# How a nanobody's side chains meet an acidic helical site on a DUF1465 family protein

The most distinctive residue of this site is a glutamate on one of the target's helices, touched by four residues of the starting nanobody. The target is a DUF1465 family protein from Erythrobacteraceae, and the binder is a nanobody (VHH) of 125 residues. The structures, and every verdict that a change raised, lowered or preserved binding, were computed, not measured.

Target sequence: MPTRDINCEIIEELYSQALVLADDARTVFDLRRTDTAVQPDDLTRVALSIEGLRTTTRLMHVLAWLLNQRAYRSGELSAGQLARSGRLPDEPPADADNLALLEPATRALIEEGEALHARVARLDREWRANAGEPPVEELRGRITAAFARG

Starting nanobody: QVQLQESGGGLVQAGGSLRLSCAASGRTISNYNMGWFRKAPGKEREFVAAITRLSGSTYYADSVKGRFAFSRDNAKNTVYLQMNSLKPEDTAVYYCVAVKRIRILFSDASSYDYWGQGTQVTVSS

Computed backbone of the complex, before any changes:
Amino acid sequence: MPTRDINCEIIEELYSQALVLADDARTVFDLRRTDTAVQPDDLTRVALSIEGLRTTTRLMHVLAWLLNQRAYRSGELSAGQLARSGRLPDEPPADADNLALLEPATRALIEEGEALHARVARLDREWRANAGEPPVEELRGRITAAFARG
Amino acid sequence: QVQLQESGGGLVQAGGSLRLSCAASGRTISNYNMGWFRKAPGKEREFVAAITRLSGSTYYADSVKGRFAFSRDNAKNTVYLQMNSLKPEDTAVYYCVAVKRIRILFSDASSYDYWGQGTQVTVSS
Repeated sequence: MPTRDINCEIIEELYSQALVLADDARTVFDLRRTDTAVQPDDLTRVALSIEGLRTTTRLMHVLAWLLNQRAYRSGELSAGQLARSGRLPDEPPADADNLALLEPATRALIEEGEALHARVARLDREWRANAGEPPVEELRGRITAAFARG
Repeated sequence: QVQLQESGGGLVQAGGSLRLSCAASGRTISNYNMGWFRKAPGKEREFVAAITRLSGSTYYADSVKGRFAFSRDNAKNTVYLQMNSLKPEDTAVYYCVAVKRIRILFSDASSYDYWGQGTQVTVSS
């Protein structure tokens, strides 16, 4: 299975998406401005606060995971260091009752954050499962192997 | 960069249905958030529908909720807008739109980088 070039493209695309979502989340869930300017009922304010924290947390975990992957591919982390990095933390799903109180664009942001987190979680599980097999050595350029092929 | 080509527009009587298609080329649509906007004579472009890249959730303008359905077929690299119970006020040029990155203002035309040439939908009374 070709893993290196395709995985690099996957990581960079996910990282780009995560940065955009994180910037949007900061704008939407900035409590210092939103609480002062808006008069939603108490349930809506609580829903926004709860789901904002969950969304920000999901994105922070995703970004940390992606940064570790990028550091490995740049040579800053070894394969062993990457393998010992923590798994992507689970996060509770958004509460459907809370989402029903939120504006459609805010709901969409939360759902996209969940989808991104779920996609990264699947990659984390798959890539850790592959690392549990005896590793295919990154020694394809070994003199012995090169000479054996000719 | 993705190129978008709409089709399926035409003349239809009020209460009728049409299905718009938007075929993409140059890139796969699985990497894009997609939408539909429309422009009626004398009016600004108006958000119709969006479908998000990652979750596939659909969002609709209030004026079309319950009547229009937006769907994505990644295998055919095409998105569809099923328009039912059409009204004369739905008459407009409909534009398929795409953006690789998602913004919280998916209903804002400035969020989309790529635009089709449009297809005319005319609903007679």

Residues are numbered sequentially along each chain. The central glutamate is the target's Glu112. In the starting model, the binder's Thr52, Leu54 and Ser55 in CDR2 and Ile102 in CDR3 all touched it. CDR2 also reached the target's Glu13, Gln17, Glu111, Ala108 and Leu116. CDR3 met Val20, Asp24, Val28, Pro104, Ala105 and Leu109. The site is therefore a mixture of acidic residues and small or greasy ones, all in helices.

Below, "the template" is the best design so far. Each step was built on it, and a step's swaps were carried forward only if they improved on it.

## 1. L54T

Leu54 sits in CDR2. Its backbone hydrogen-bonded to the target's Glu112, while its side chain packed against the target's Leu116. This swap put a smaller, more polar threonine there.

L54T was predicted to weaken binding, by a plain margin, and the template stayed as it was. The variant gave no reliably placed complex, so its new contacts cannot be read. A likely reason is that threonine offers less greasy surface to Leu116.

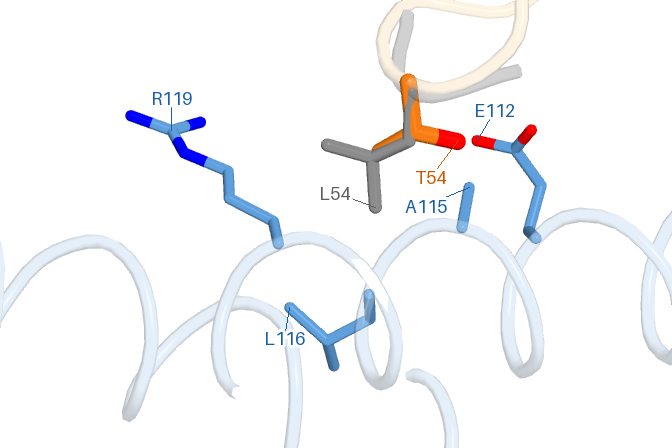
L54T modelled on the earlier pose, with the old side chain in gray, the new one in orange and the target's Glu112, Ala115, Leu116 and Arg119 in blue. Only one of the repeated predictions is pictured each time, with dashes for its possible hydrogen bonds; the discussion ignores those that don't recur across predictions.

## 2. L54F

The same leucine, with the same contacts to the target's Glu112 and Leu116, was next exchanged for phenylalanine, which is also greasy but larger and aromatic.

Predicted affinity fell plainly, and the template kept Leu54. Again the model was not sure how the two proteins fit together. Since a smaller polar residue and a bulkier greasy one both lost, the size of leucine may matter here as well as its greasiness.

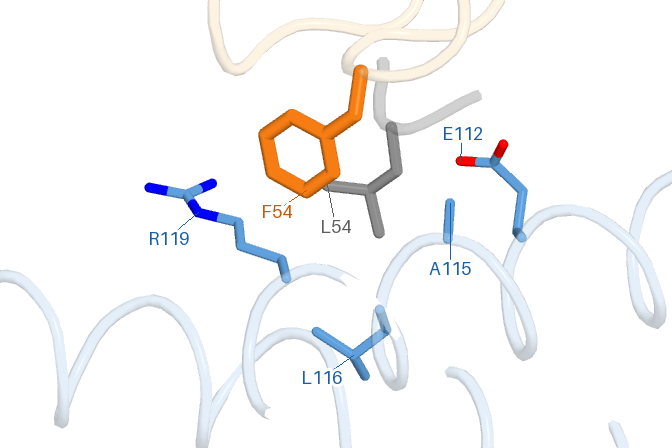
L54F modelled on the earlier pose, beside the target's Glu112, Ala115, Leu116 and Arg119.

## 3. S55R + S57N + Y59L + I102V

This step changed three CDR2 residues and one in CDR3. Ser55 hydrogen-bonded to the target's Glu112 through both backbone and side chain, and Ser57 hydrogen-bonded to Glu111. Tyr59 packed on Ala108 and hydrogen-bonded to Glu111. Ile102 packed on Glu112.

The combination was a poorer predicted binder, plainly so, and none of the four swaps was kept. The interface could not be modelled with confidence. One possible factor is that leucine at 59 cannot make tyrosine's hydrogen bond to Glu111, but the four swaps came together and their effects cannot be separated.

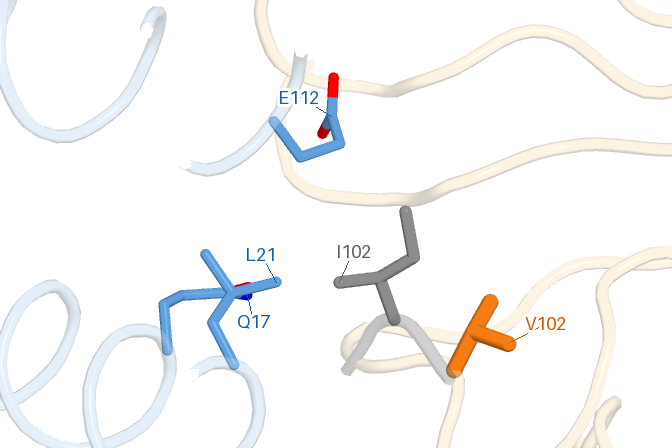
I102V modelled on the earlier pose, near the target's Gln17, Leu21 and Glu112.

## 4. T52M

Thr52, in CDR2, both hydrogen-bonded to and packed on the target's Glu112. Methionine is longer and greasier, and gives up the hydroxyl group.

T52M was predicted to strengthen binding by a large margin, and it joined the template. Met52 packed on the target's Ala108 as well as Glu112, and Ser55 now packed on Glu111. There were losses too: Arg53 no longer formed its salt bridge with Glu13 or sat near the like-charged Arg119, and Leu54 let go of Leu116. The likely gain is methionine's longer greasy side chain, which reached Ala108 where threonine had not.

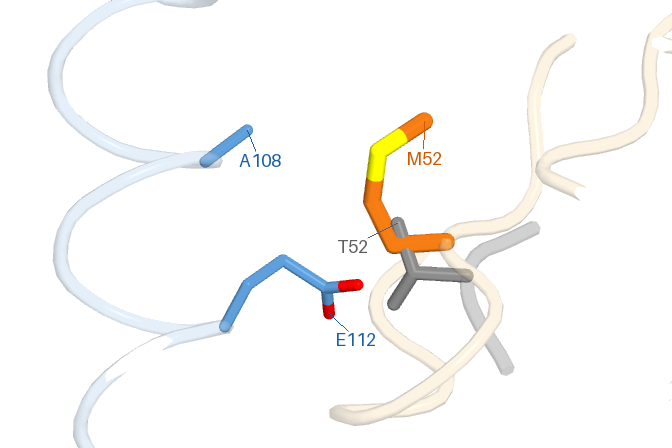
T52M beside the target's Ala108 and Glu112.

## 5. S55A

In the new template, Ser55 packed on the target's Glu111 and hydrogen-bonded to Glu112 through both its backbone and its side chain. Alanine keeps the small size but has no hydroxyl.

With this swap, predicted affinity decreased plainly, so Ser55 stayed. Ala55 still packed on Glu111 and kept the backbone hydrogen bond to Glu112. Only the side chain's hydrogen bond was gone, and that loss probably accounts for the drop.

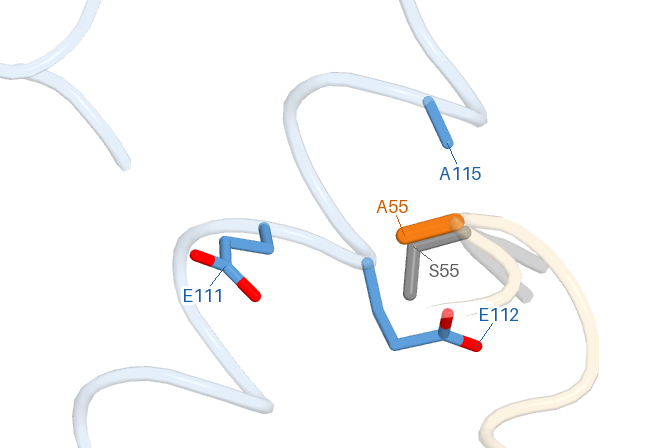
S55A beside the target's Glu111, Glu112 and Ala115.

## 6. L54V

Leu54 now hydrogen-bonded through its backbone to the target's Glu112 and packed on that same residue. Valine is greasy too, but shorter.

The variant was a much poorer predicted binder, and the template was unchanged. No dependable arrangement of the complex came out of the modelling. Together with the threonine and phenylalanine results, this suggests that the position is sensitive to size in both directions.

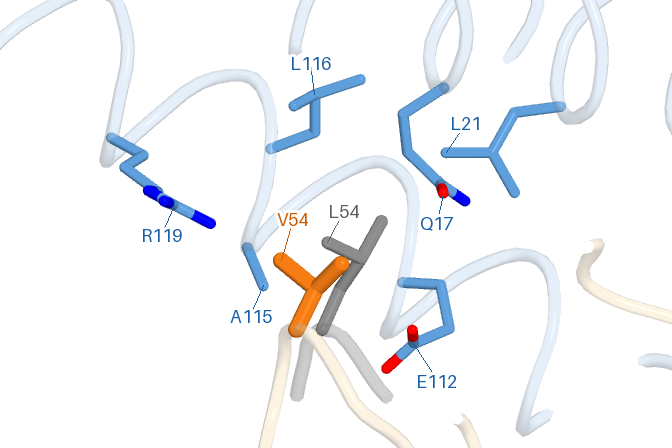
L54V near the target's Gln17, Leu21, Glu112, Ala115, Leu116 and Arg119.

## 7. N31D + Y59F + R101I

Here one residue changed in each CDR. Asn31, in CDR1, hydrogen-bonded to the target's Glu13 and Gln17. Tyr59 packed on Ala108 and hydrogen-bonded to Glu111. Arg101, in CDR3, packed on Val20 and formed salt bridges with Asp23 and Asp24.

Together the three swaps were predicted to weaken binding greatly, and all were dropped. The model lost its confident view of the interface. Isoleucine has no charge to offer Asp23 and Asp24, which may have contributed, though this step alone cannot say how much.

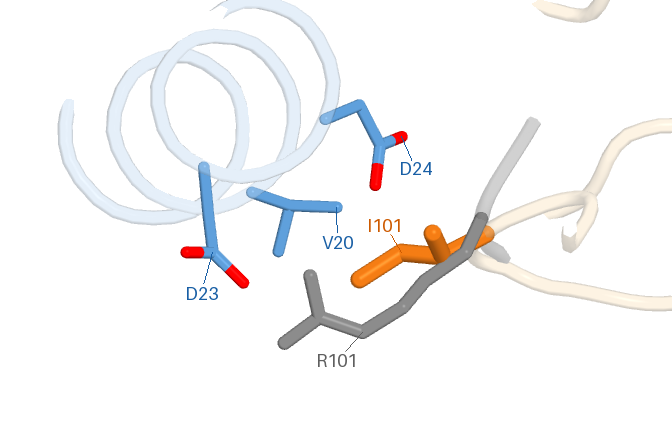
R101I modelled on the earlier pose, near the target's Val20, Asp23 and Asp24.

## 8. R101L

This step changed Arg101 alone, with its packing on the target's Val20 and its salt bridges to Asp23 and Asp24. Leucine is greasy and uncharged.

Predicted affinity fell by a large margin, and Arg101 remained in the template. As before, the complex could not be placed with any certainty. With no other swap involved, the loss points to the positive charge, which the two target aspartates would favor.

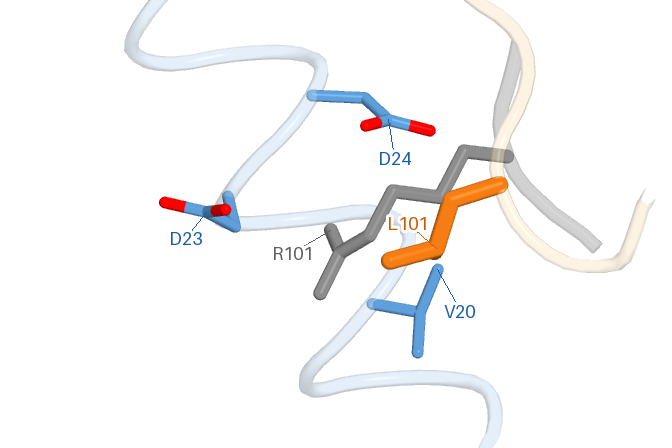
R101L modelled on the earlier pose, near the target's Val20, Asp23 and Asp24.

## 9. R53K + S55A + R103L + I104D

Arg53 packed on the target's Gln17. Ser55 had the contacts to Glu111 and Glu112 described in step 5. In CDR3, Arg103 made only slight contact with Asp24, and Ile104 only slight contact with Ala105.

Predicted affinity rose plainly, and all four swaps entered the template. Leu103 packed on Asp24, Thr27 and Val28, while Lys53 stayed on Gln17. Ala55 kept its packing on Glu111 and its backbone hydrogen bond to Glu112, and Asp104 had no steady contact. Elsewhere, Asn31 packed on Glu13 and Leu54 packed on Leu116 again. The broader greasy contact of Leu103 is a plausible source of the gain, but the swaps were not tested apart. S55A had lost when tried alone on the earlier template.

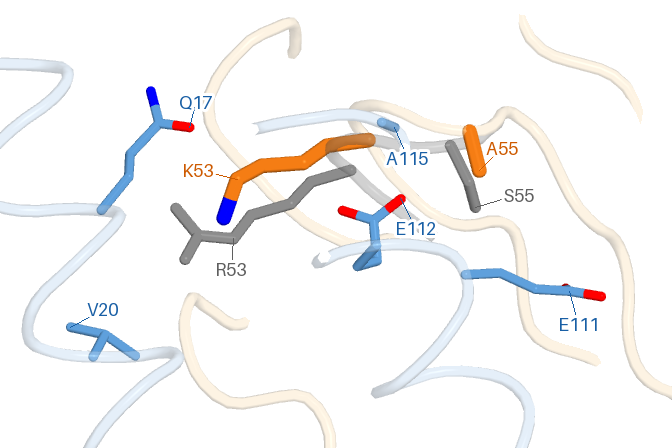
S55A and R53K beside the target's Gln17, Val20, Glu111, Glu112 and Ala115.

## 10. M52T + D104I + L105H

Two of these swaps restored starting residues, threonine at 52 and isoleucine at 104. Met52 packed on the target's Ala108 and Glu112, whereas Asp104 and Leu105 had no steady contact with the target.

The triple variant was a far poorer predicted binder, and the template kept Met52, Asp104 and Leu105. Thr52 hydrogen-bonded to and packed on Glu112 but no longer touched Ala108. Ile104 brushed Ala105, His105 touched nothing steadily, and Lys53 came away from Gln17. The loss of greasy contact at 52 fits the gain seen in step 4, although the other two swaps may also have contributed.

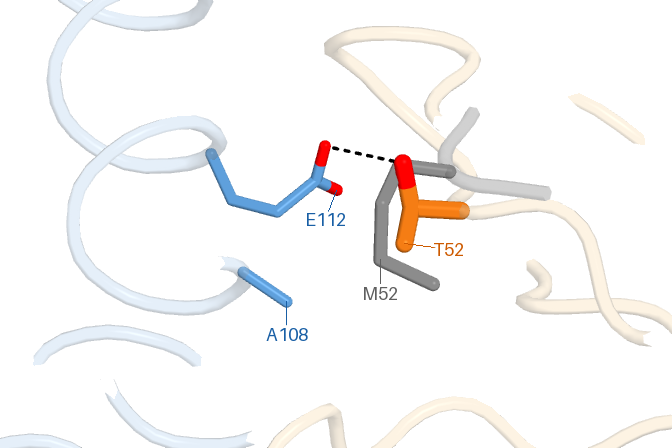
M52T beside the target's Ala108 and Glu112.

## 11. K53S + R101K + I102L

Lys53 packed on the target's Gln17. Arg101 packed on Asp23 and held salt bridges with Asp23 and Asp24. Ile102 hydrogen-bonded through its backbone to Asp24 and packed on Ala108, Leu109 and Glu112.

This combination was a better predicted binder by a plain margin, and it became the template. Ser53 hydrogen-bonded to Glu112 through both backbone and side chain. Lys101 kept both salt bridges and packed on Val20 and Asp24, Leu102 kept all of its predecessor's contacts, and Asn31 now packed on Gln17. The new hydrogen bonds at 53 may have helped, with the positive charge at 101 preserved, but no single swap can take the credit.

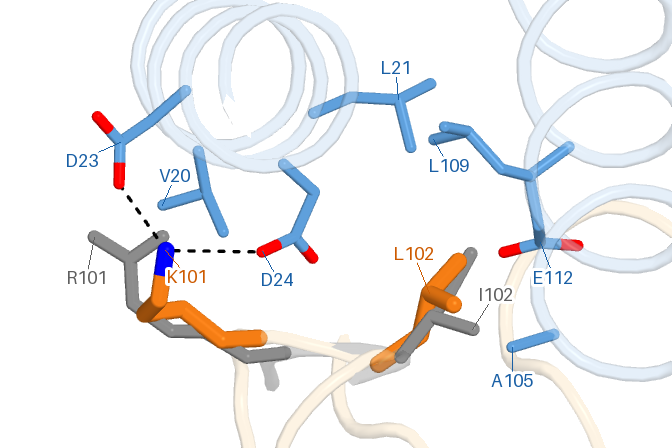
I102L and R101K beside the target's Val20, Leu21, Asp23, Asp24, Ala105, Leu109 and Glu112.

## 12. F106M

Phe106, in CDR3, packed on the target's Pro104, Ala105 and Ala108. Methionine is greasy and flexible but has no aromatic ring.

F106M was predicted to weaken binding severely, and Phe106 stayed. The variant's binding mode was left unresolved. Greasiness alone was apparently not enough, and the missing ring is the likeliest reason.

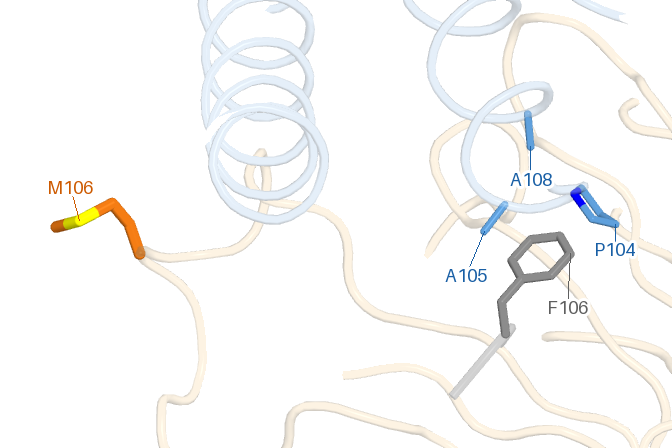
F106M modelled on the earlier pose, near the target's Pro104, Ala105 and Ala108.

## 13. L54I + S57V + Y59E + L103I

Leu54 held the target's Glu112 by a backbone hydrogen bond and packed on Glu112 and Leu116. Ser57 hydrogen-bonded to Glu111. Tyr59 packed on Pro104 and Ala108 and hydrogen-bonded to Glu111. Leu103 hydrogen-bonded to Asp24 through its backbone and packed on Asp24, Thr27 and Val28.

Predicted affinity dropped by a large margin, and the template did not change. No trustworthy set of contacts emerged. A glutamate at 59 would bring negative charge near the target's Glu111, a probable handicap, but the four effects remain entangled.

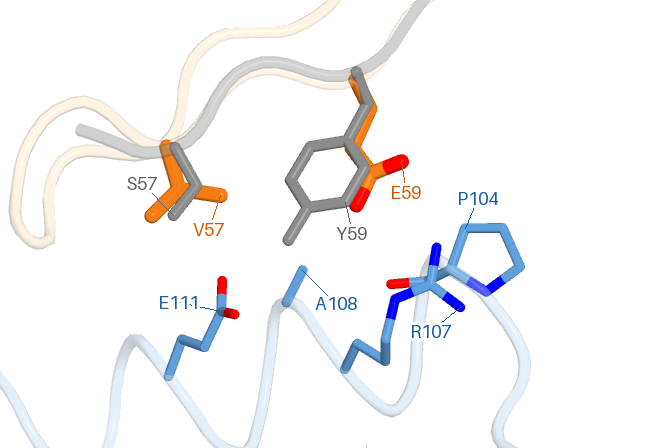
Y59E and S57V modelled on the earlier pose, near the target's Pro104, Arg107, Ala108 and Glu111.

## 14. Y59N

This step changed Tyr59 alone, with its packing on the target's Pro104 and Ala108 and its hydrogen bond to Glu111. Asparagine is polar and can still hydrogen-bond, but it is smaller and not aromatic.

The result was a much poorer predicted binder, and Tyr59 was retained. The modelled complex was too uncertain to interpret. The loss of the large ring that covered Pro104 and Ala108 is a reasonable explanation.

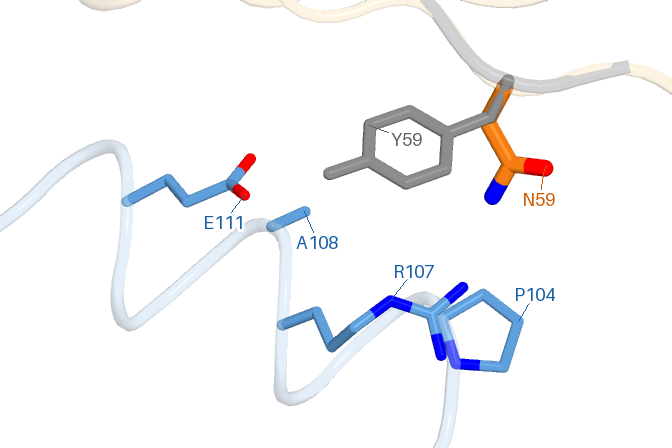
Y59N modelled on the earlier pose, near the target's Pro104, Arg107, Ala108 and Glu111.

## 15. F106L

Phe106 still packed on the target's Pro104, Ala105 and Ala108. Leucine is greasy, but smaller and without a ring.

Predicted affinity decreased greatly, and the template held on to Phe106. Once more, the pose was not one to rely on. Like methionine, leucine lacks the aromatic ring, which again seems to be what this spot needs.

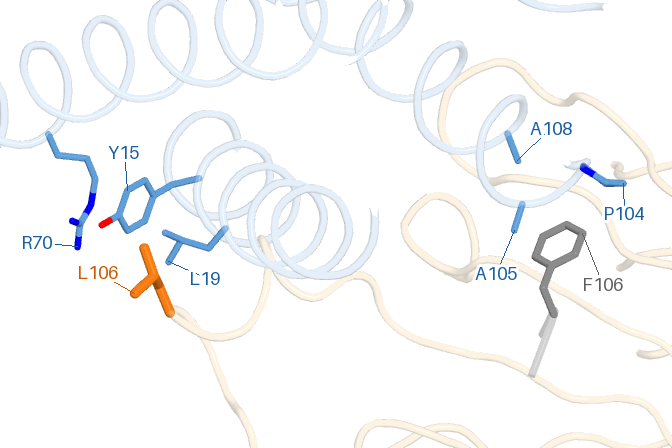
F106L modelled on the earlier pose, near the target's Tyr15, Leu19, Arg70, Pro104, Ala105 and Ala108.

## 16. M52D + L54P + S57T + L103I

Met52 packed on the target's Ala108 and Glu112. Leu54, Ser57 and Leu103 had the same contacts as in step 13: Glu112 and Leu116 for the first, Glu111 for the second, and Asp24, Thr27 and Val28 for the third.

The four swaps together were predicted to weaken binding by a large margin, and none was adopted. The model could not commit to an interface. Aspartate at 52 would set a negative charge against Glu112, a likely penalty, though its share of the loss is unknown.

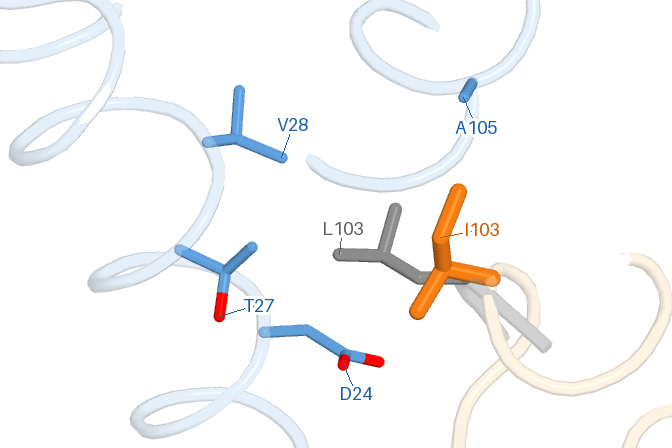
L103I modelled on the earlier pose, near the target's Asp24, Thr27, Val28 and Ala105.

## The final design

The best design was the template from step 11. It differs from the start by T52M, R53S, S55A, R101K, I102L, R103L and I104D, and it is predicted to bind far more strongly.

Final nanobody: QVQLQESGGGLVQAGGSLRLSCAASGRTISNYNMGWFRKAPGKEREFVAAIMSLAGSTYYADSVKGRFAFSRDNAKNTVYLQMNSLKPEDTAVYYCVAVKKLLDLFSDASSYDYWGQGTQVTVSS

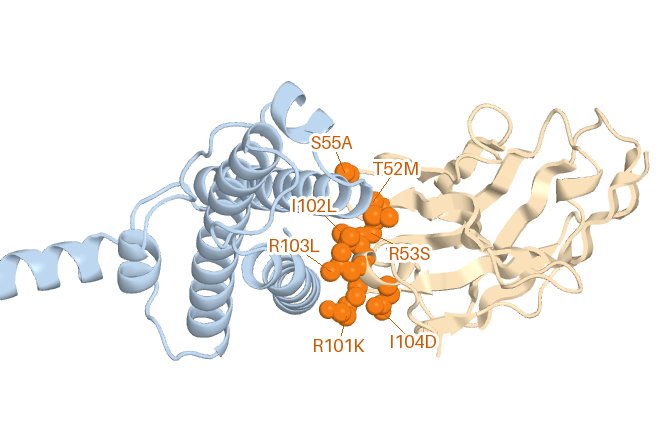
The whole final complex, with the target in pale blue, the binder in pale orange and the side chains that differ from the start as orange spheres.

## What this target wants from a binder

The predictions favor greasy side chains of particular sizes, set among groups that answer the target's acids. In CDR2, methionine at 52 is well supported, because it gained alone by covering the target's Ala108 and Glu112. Leucine at 54 is the firmest preference there: threonine, phenylalanine and valine each lost alone. Tyrosine at 59 combines a ring over Pro104 and Ala108 with a hydrogen bond to Glu111, and asparagine alone was a poor substitute.

In CDR3, position 101 favors a positive charge facing the target's Asp23 and Asp24. Leucine alone lost heavily, while lysine was part of a combination that gained. Position 106 favors phenylalanine against Pro104, Ala105 and Ala108, since neither methionine nor leucine could replace it.

Other preferences are less certain. Leucine at 102 and 103 and serine at 53 arrived in combinations that gained, so their separate worth is unknown. Alanine at 55 lost alone but was later carried in with other swaps, so returning serine to the final design remains an open test. Serine at 57 hydrogen-bonds to Glu111, and its replacements appeared only in losing combinations. Position 104 made little contact whichever residue it held.

What the predictions advise against is removing the positive charge at 101, trading the rings at 59 and 106 for smaller or non-aromatic side chains, and resizing Leu54. New negative charges at 31, 52 or 59, close to the target's glutamates, also look unwise, although they were only seen in losing combinations.